Mutating an antibody Fv against a cyanobacterial phosphatase domain protein

The target was a PPM-type phosphatase domain-containing protein from an unclassified member of the Cyanobacteriota, possibly just one domain of it. The binding site lay mainly on beta strands and adjoining loops, where many acidic side chains mixed with basic and aromatic ones. All structures and outcomes below came from a structural model and remain predictions, untested by experiment.

Target sequence: MTLAFIYDLDGDRVRQTEASFAQSVDSAVILETINEMLNGNLTEGIEQALTKIQQRDADRYSFALGDLEGVIERNESDRIYIGIWEEDLH

Starting Fv: VH: EVQLVESGGGLVQPGGSLRLSCAASGFTFSDSRIHWVRQAPGKGLEWVASIIIRRGSTSYADSVKGRFTISADTSKNTAYLQMNSLRAEDTAVYYCARNGPDGPSFLERHAFAYWGQGTLVTVSS VL: DIQMTQSPSSLSASVGDRVTITCRASQSIVSIGFAWYQQKPGKAPKLLIYSARYLQSGVPSRFSGSRSGTDFTLTISSLQPEDFATYYCQQDSDDLIYTFGQGTKVELK

Modelled complex:
């Protein structure tokens, strides 16, 4: 598991978070991390998308949630990547 | 240094076939997504086909489905576009492009950061 | 299918002008799949902006990208002679489908 934070130049606010997991990581661990990245706002749609991606039935799921946007995707190195960031322009 | 070099363009009659090649170097080919984008003379860019090489997943624009096939040969670090049943409207410069997996940010991976020089396909009698 | 409509189709401007190009998506999309490209005559396209607002390496800081709802905007804060070109927006989808806008030609007066 890899977790990183990218801050806005303002320094006071986390504008972007990301995590990367090996395929073998339990879905419960991944969902807990996504829920923390979403400030407790994990949705059923995101849970279902992770299942499809872990099962190799989909490669990517993009979503918007309040002021946040995010993606869950299987990257080229066969890891499950999650990125979540503040939506531009608001 | 990432390089993409297209080849195989030329003059072909309607109904004919042509195979384009995109020779790649300077990156891990099997970890790539490769795209074909075309541009008819005096016109804009049109996405044609894409492949996720590791998975073998492919996608096509509606205008070419059933006629064009994208593929890759990891032993040669080369992607291909097999074009069959060519029509005059397929006349264009064909570019090979790649997402940017080696960029400084994961967000760069979703854009076509690298492009070849293009190869001209002319379909006419 | 998502359609990307650019406006204007062309414009003429002077060196030093602020130039704004808009790309409207036919339905809601997320920023991560949105990019701007520059293409000069006889050349391959060049990536300018990825994920709606981030400058590609080597792109001058006079270029910027922004979004409001389904409207994405490319701004050149002070147009330079080398900026005459055609600009294209692009979006992707979760299903590996890509759509380019029709292009905006920027001509120097």
């Amino acid at each position: 598991m890899t977790l990183a934070f990218i801050y806005d130049l303002d320094g006071d606010r986390v504008r972007q978070t990301e995590a990367s997991f090996a395929q073998s990581v339990d879905s419960a661990v991944i969902l807990e991390t996504i829920n923390e990245m979403l400030n407790g706002n994990l949705t059923e749609g995101i849970e279902q998308a992770l299942t499809k991606i872990q099962q190799r039935d989909a490669d990517r799921y993009s979503f918007a949630l309040g002021d946040l946007e995010g993606v869950i995707e299987r990257n080229e190195s066969d890891r499950i990547y999650i990125g979540i960031w503040e939506e531009d322009l608001h | 240094e990432v390089q993409l070099v297209e080849s195989g363009g030329g003059l072909v009659q309607p109904g004919g076939s042509l195979r384009l090649s995109c020779a790649a170097s300077g990156f891990t080919f099997s970890d790539s997504r490769i795209h074909w984008v075309r541009q008819a003379p005096g016109k804009g860019l049109e996405w044609v086909a894409s492949i996720i090489i590791r998975r073998g997943s492919t996608s096509y624009a509606d205008s070419v489905k059933g006629r064009f096939t994208i593929s890759a040969d990891t032993s040669k670090n080369t992607a291909y576009l097999q074009m069959n049943s060519l029509r005059a409207e397929d006349t264009a410069v064909y570019y090979c492009a790649r997402n940017g997996p080696d960029g400084p940010s994961f967000l760069e991976r979703h854009a076509f950061a690298y492009w070849g020089q293009g190869t001209l396909v002319t379909v006419s009698s | 299918d998502i359609q990307m409509t650019q406006s204007p189709s062309s414009l003429s401007a002077s060196v030093g002008d602020r130039v704004t190009i808009t790309c409207r998506a036919s339905q809601s999309i997320v920023s991560i799949g949105f990019a701007w490209y520059q293409q000069k005559p006889g050349k391959a396209p060049k990536l300018l902006i990825y994920s709606a607002r981030y400058l590609q390496s080597g792109v001058p800081s006079r270029f910027s990208g922004s979004r409001s709802g389904t409207d994405f905007t490319l701004t050149i804060s002070s147009l330079q002679p080398e900026d005459f070109a055609t600009y294209y927006c692009q979006q992707d989808s979760d299903d590996l489908i890509y759509t380019f806008g029709q292009g905006t030609k920027v001509e120097l007066k």

Numbering runs sequentially along each chain rather than following an antibody scheme. Binder residues are marked VH or VL, and unmarked residues belong to the target. Each round mutated the template, the best design up to that point.

The first round combined VH D31Q with VL G33L. VH Asp31, in CDR-H1, had only grazed Glu76 and Ser77, and VL Gly33, in CDR-L1, had no lasting contact. The variant ranked higher and became the template. VH Gln31 hydrogen-bonded to Ser77, VL Leu33 lay against Arg60, and VL Leu96 now reached Asp59, although some polar contacts to Arg60 were lost. Removing a negative charge near Glu76 and adding nonpolar surface beside Arg60 could each have helped.

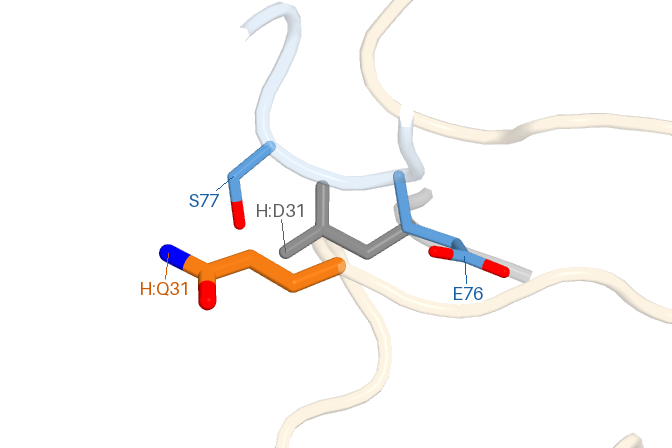
VH D31Q beside Glu76 and Ser77, with the old side chain gray, the new one orange and target residues blue. Dashes in these pictures mark polar contacts in a single prediction; some don't hold up in repeat predictions, and the text doesn't count them.

Round 2 paired VH S105Q with VL S31H. VH Ser105, in CDR-H3, had brushed Gln16, while VL Ser31 hydrogen-bonded to Glu69 through both backbone and side chain. The pair was predicted to bind worse. VH Gln105 bonded to Glu18, and VL His31 kept the Glu69 bonds and touched Trp85, but VH Phe106 lost its packing against Glu18 and Gly83. The larger side chains may have nudged this phenylalanine out of place.

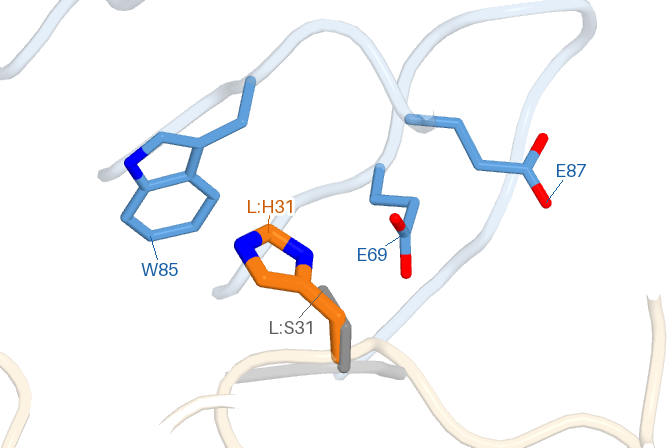
VL S31H with Glu69, Trp85 and Glu87.

Round 3 tested VH S32A, at a CDR-H1 serine that scarcely reached Glu76. The ranking was essentially unchanged, and the template was retained. The alanine made no persistent contact, suggesting that the hydroxyl had contributed little.

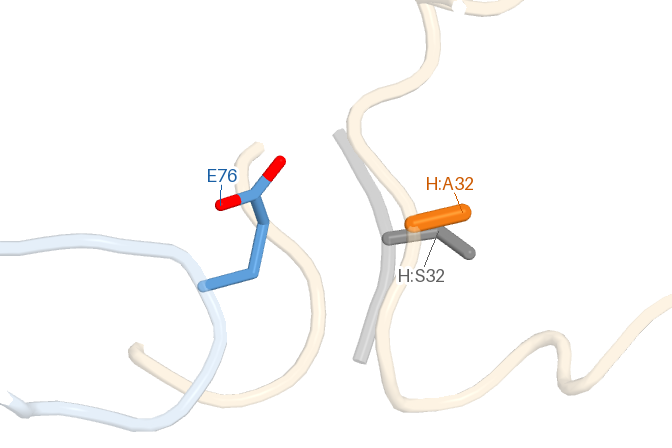
VH S32A near Glu76.

Round 4 altered neighbors in CDR-H3, with VH R109K and VH H110Y. In the template, VH Arg109 rested against Tyr81 and VH His110 hydrogen-bonded to Glu73. The calculation favored the variant, and both mutations were carried forward. VH Lys109 formed a salt bridge with Glu73, while VH Tyr110 both bonded to that glutamate and packed against it. A cation and a hydroxyl donor suit a carboxylate, which probably explained the gain, though their shares could not be separated.

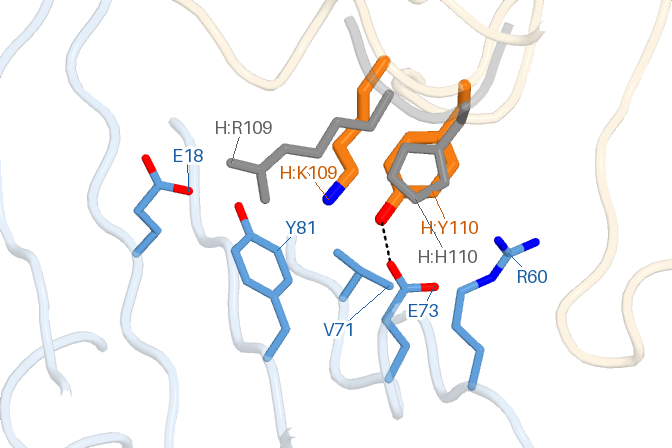
VH R109K and H110Y among Glu18, Arg60, Val71, Glu73 and Tyr81.

In round 5, VL L33I accompanied VL Y54W. VL Leu33 had been packed against Arg60, whereas VL Tyr54, in CDR-L2, had no regular partner. This design was far inferior by the score. The tryptophan found no partner either, the isoleucine hardly reached Arg60, and VL Ser31 lost hydrogen bonds to Glu69 and Trp85. Branching closer to the backbone may have disturbed CDR-L1, although the bulkier tryptophan could also have been responsible.

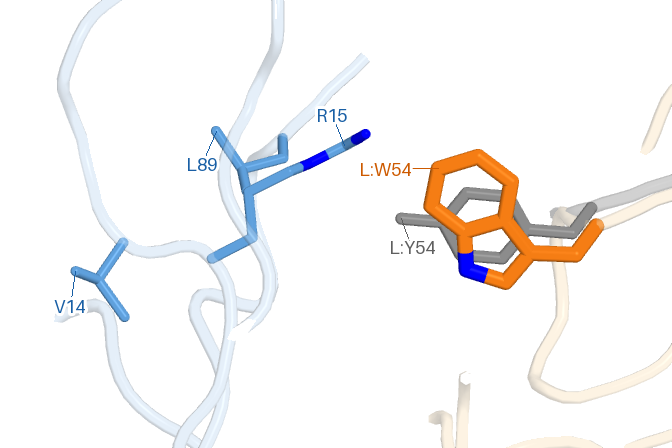
VL Y54W near Val14, Arg15 and Leu89.

Round 6 introduced VH F106L and VL S93D. VH Phe106 had covered Gln16, Glu18, Gly83 and Trp85, and VL Ser93, in CDR-L3, bonded to Arg60 through its backbone. The variant ranked lower. The leucine gained a backbone bond to Gln16 but no longer reached Glu18, the aspartate kept the Arg60 bond, and VL Ser31 again lost bonds to Glu69 and Trp85. Leucine may have covered the strand surface less well than a flat ring, but the added charge was also a possible cause.

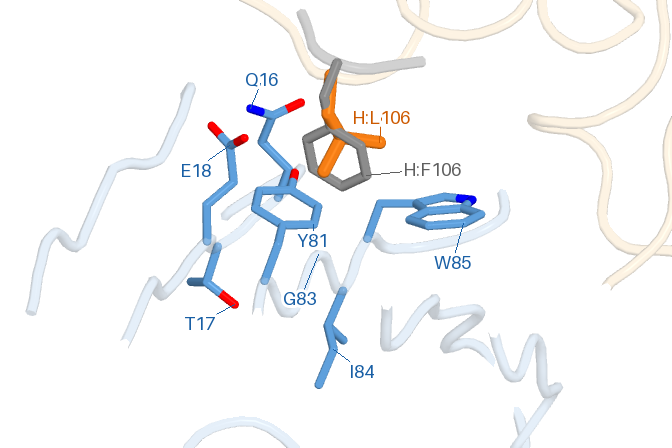
VH F106L with Gln16, Glu18, Gly83 and Trp85.

Round 7 made VL S93L and VL L96V in CDR-L3, where the serine's backbone bonded to Arg60 and the leucine leaned on Asp59. Predicted binding was much worse. VL Leu93 preserved the backbone bond, but VL Val96 only skimmed Asp59 and Arg60, and VL Asp92 lost its own backbone bond to Arg60. Valine was plausibly too short, and the extra bulk of VL Leu93 may have strained the loop.

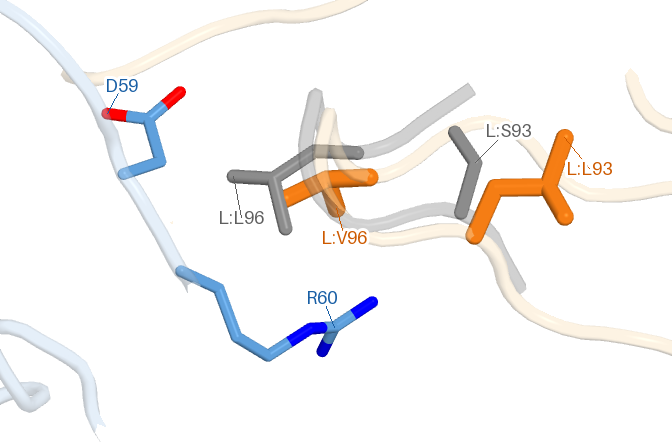
VL S93L and L96V beside Asp59 and Arg60.

Round 8 turned to CDR-L1 with VL V30R and VL L33Q. VL Val30 had nestled against Ser62, Phe63, Glu69 and Trp85, and VL Leu33 against Arg60. The calculation strongly disfavored the pair. The arginine reached Ala64 but left Trp85 and formed no salt bridge, while the glutamine largely withdrew from Arg60. Both polar replacements thus gave up nonpolar contacts, a likely source of the penalty.

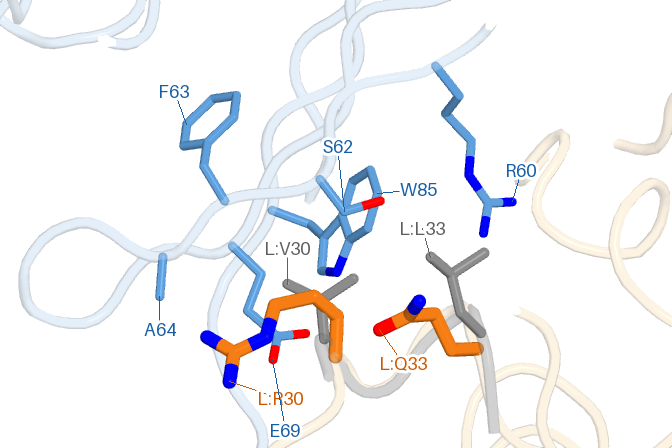
VL V30R and L33Q with Arg60, Ser62, Phe63, Ala64, Glu69 and Trp85.

Round 9 made the single mutation VL D94S. This CDR-L3 aspartate had lain along Arg60, Tyr61 and Ser62, forming a salt bridge with the arginine and hydrogen bonds to the backbone and side chain of Ser62. The variant ranked far lower. Serine retained only a glancing contact with Arg60, and VL Leu96 came away from Asp59. The carboxylate apparently anchored the loop by pairing charges and accepting hydrogen bonds, a combination a short, neutral side chain could not supply.

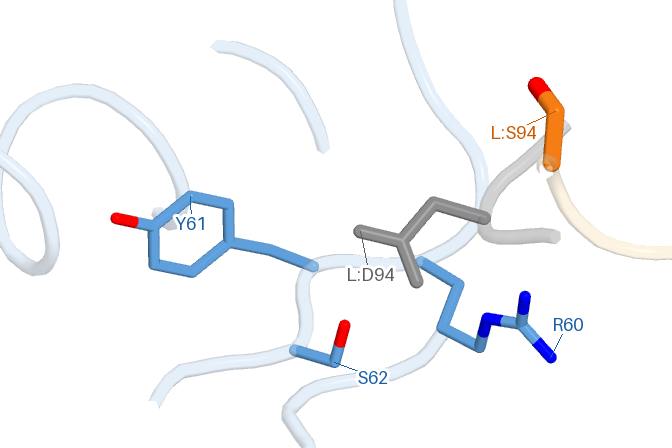
VL D94S beside Arg60, Tyr61 and Ser62.

Round 10 examined VL L96Y, replacing the leucine that rested on Asp59. The result was superior by the score and became the template. The tyrosine packed against both Asp59 and Arg60 and hydrogen-bonded to Glu73, although VH Lys109 lost its salt bridge to that residue. The ring's greater reach and broader face probably filled this space better.

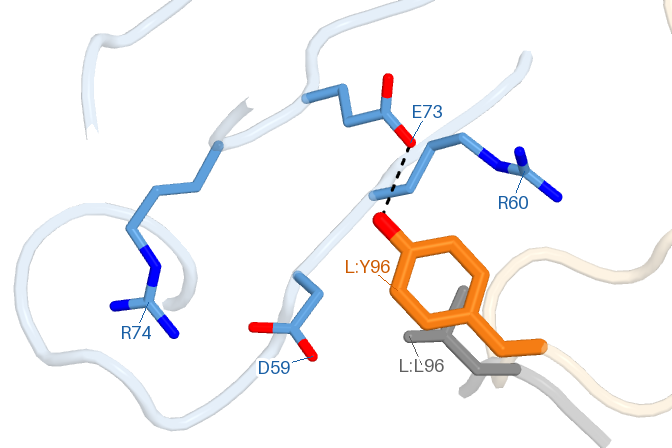
VL L96Y with Asp59, Arg60, Glu73 and Arg74.

Round 11 tried VH R33H in CDR-H1. The arginine had formed salt bridges with Glu73 and Glu76, while sitting close to the like charge of Arg60. The mutant was predicted to bind worse. Histidine, shorter and mostly neutral, made only slight contact with Glu76. Losing the salt bridges seemingly cost more than any relief from repulsion returned.

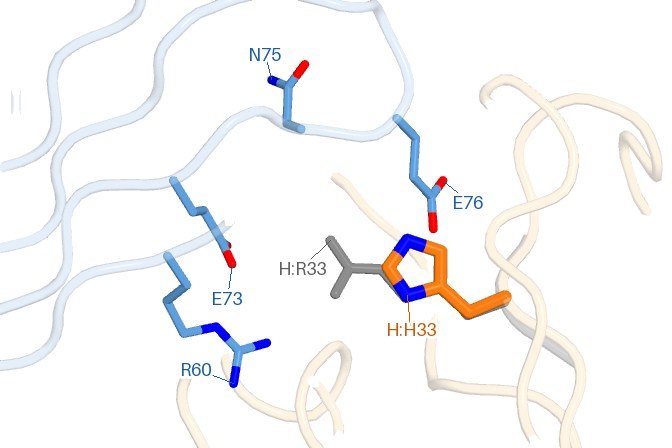
VH R33H near Arg60, Glu73, Asn75 and Glu76.

In round 12, VH Y110T was joined by VL I32L. VH Tyr110 had bonded to and pressed against Glu73, and VL Ile32 touched Trp85. The design was inferior by the score. The leucine added contacts with Glu69 and Gly70, but the threonine lost touch with the target, and VH Phe106 moved from Gln16 toward Arg60, Val71 and Glu73. CDR-H3 may have rearranged to fill the space the tyrosine left.

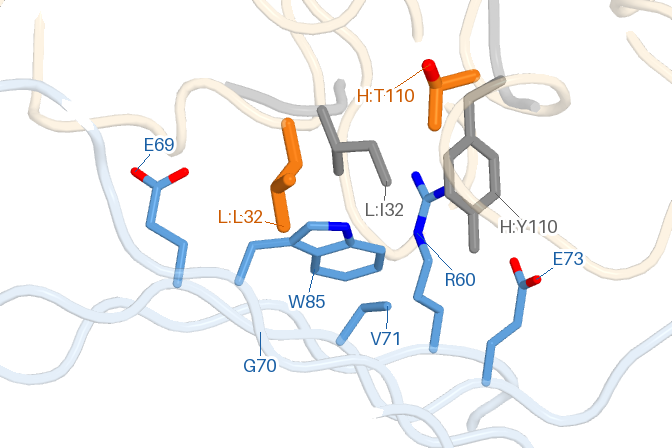
VH Y110T and VL I32L with Arg60, Glu69, Gly70, Glu73 and Trp85.

Round 13 combined VH F106S with VL L33D, replacing the ring over Gln16, Glu18, Gly83 and Trp85 and the leucine against Arg60. The variant ranked much lower. VH Ser106 held no contact, whereas VL Asp33 gained a salt bridge to Arg60 and a hydrogen bond to Ser62. These polar gains evidently did not offset the lost packing, though either mutation could have carried the cost.

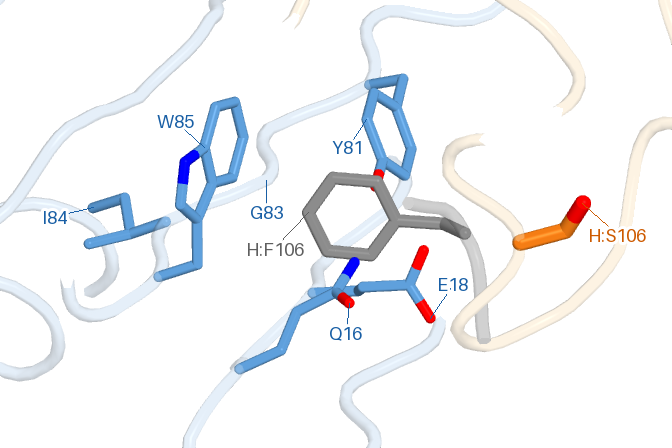
VH F106S with Gln16, Glu18, Tyr81, Gly83 and Trp85.

Round 14 brought VH R55H together with VL Y96F. VH Arg55, in CDR-H2, had formed a salt bridge with Asp59, touched Glu76 and bonded to the backbone of Arg74, near that residue's positive charge. VL Tyr96 had contacted Asp59, Arg60 and Glu73. The score hardly moved, so the template stayed. The histidine settled against Asp78, and the phenylalanine kept the packing on Asp59 and Arg60 without the Glu73 bond. The ring perhaps mattered more than its hydroxyl, unless the mutations offset each other.

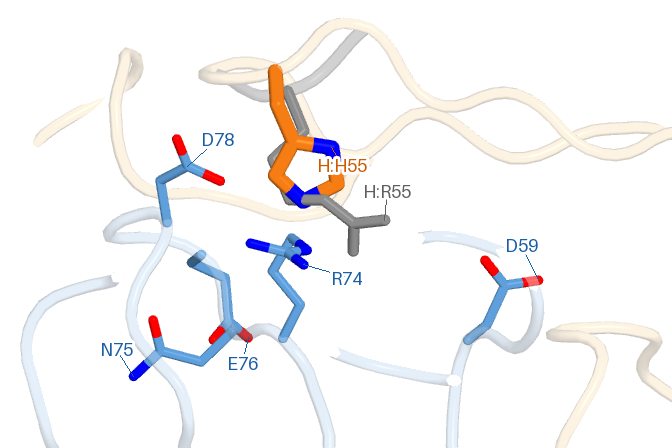
VH R55H among Asp59, Arg74, Asn75, Glu76 and Asp78.

Round 15 tested VL S93A alone, at the serine whose backbone bonded to Arg60. It ranked about level with the template, which was kept. Alanine made the same bond, so the serine hydroxyl appeared dispensable.

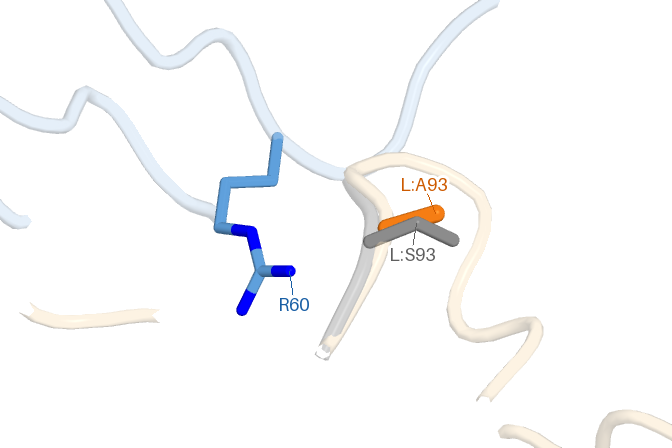
VL S93A beside Arg60.

Round 16 applied VL S93D by itself to that same serine, with its backbone bond to Arg60. The variant was predicted to bind far worse. The aspartate bonded to Ser62 instead, the binding pose shifted, and VH Ile52 and VH Arg55 came away from Glu76. Another carboxylate between VL Asp92 and VL Asp94 may have distorted the loop. The backbone bond had survived this mutation in round 6, so the structural response seemed to depend on context.

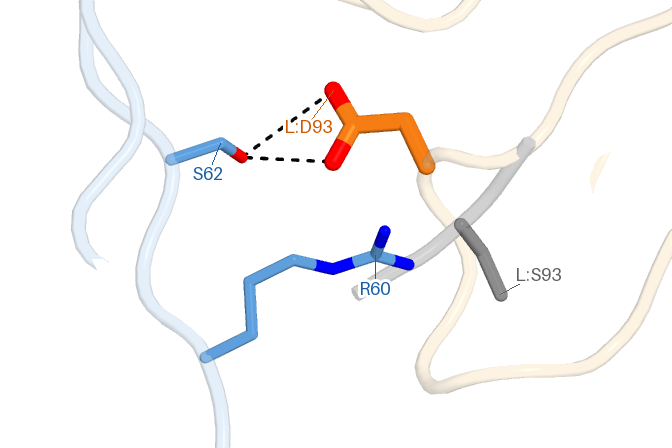
VL S93D with Arg60 and Ser62.

Round 17 paired the reversion VH Q31D with VL D92L. VH Gln31 by then only brushed Glu76, while VL Asp92 held Arg60 through a salt bridge and a backbone hydrogen bond. The calculation heavily disfavored the pair. VH Asp31 remained marginal, VL Leu92 merely lay against Arg60, and VL Leu33 lost its contact there. The missing polar hold on Arg60 was the likelier cause, although the restored charge near Glu76 may have contributed.

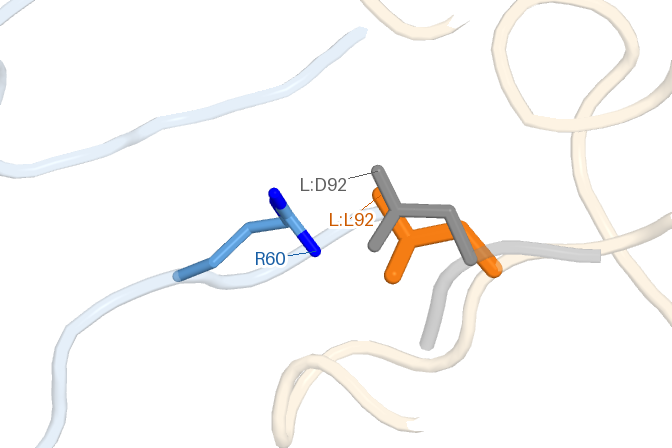
VL D92L beside Arg60.

The best design overall was the template from round 10, carrying VH D31Q, R109K and H110Y with VL G33L and L96Y. It ranked far above the starting Fv, and its interface was predicted with confidence.

Final Fv: VH: EVQLVESGGGLVQPGGSLRLSCAASGFTFSQSRIHWVRQAPGKGLEWVASIIIRRGSTSYADSVKGRFTISADTSKNTAYLQMNSLRAEDTAVYYCARNGPDGPSFLEKYAFAYWGQGTLVTVSS VL: DIQMTQSPSSLSASVGDRVTITCRASQSIVSILFAWYQQKPGKAPKLLIYSARYLQSGVPSRFSGSRSGTDFTLTISSLQPEDFATYYCQQDSDDYIYTFGQGTKVELK

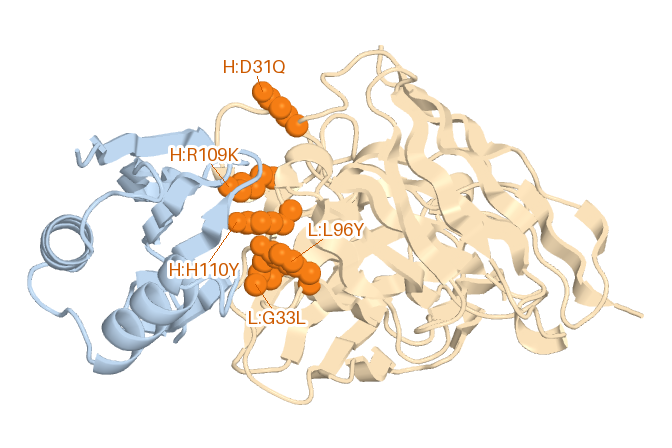
The final complex, with the target pale blue, the binder pale orange and side chains that differ from the start as orange spheres.

The predictions favored a binder that surrounded Arg60, with carboxylates at VL 92 and 94, leucine at VL 33 and an aromatic ring at VL 96. At Glu73 and Glu76 they favored a long cation at VH 33, supported by tyrosine at VH 110. Around Trp85, the preferred designs kept phenylalanine at VH 106 and compact nonpolar valine at VL 30, with VL Ser31 bonding to Glu69. VL 93 was best left small and neutral. The evidence was firmest for VH 33 and VL 93, 94 and 96, where single mutations isolated the effects.

The changes to avoid, by these predictions, were shrinking the aromatic side chains, replacing nonpolar contacts with polar ones, removing the charges that paired with Arg60 or the glutamates, and adding an acid at VL 93. A new hydrogen bond or salt bridge was not enough when existing packing was lost with it.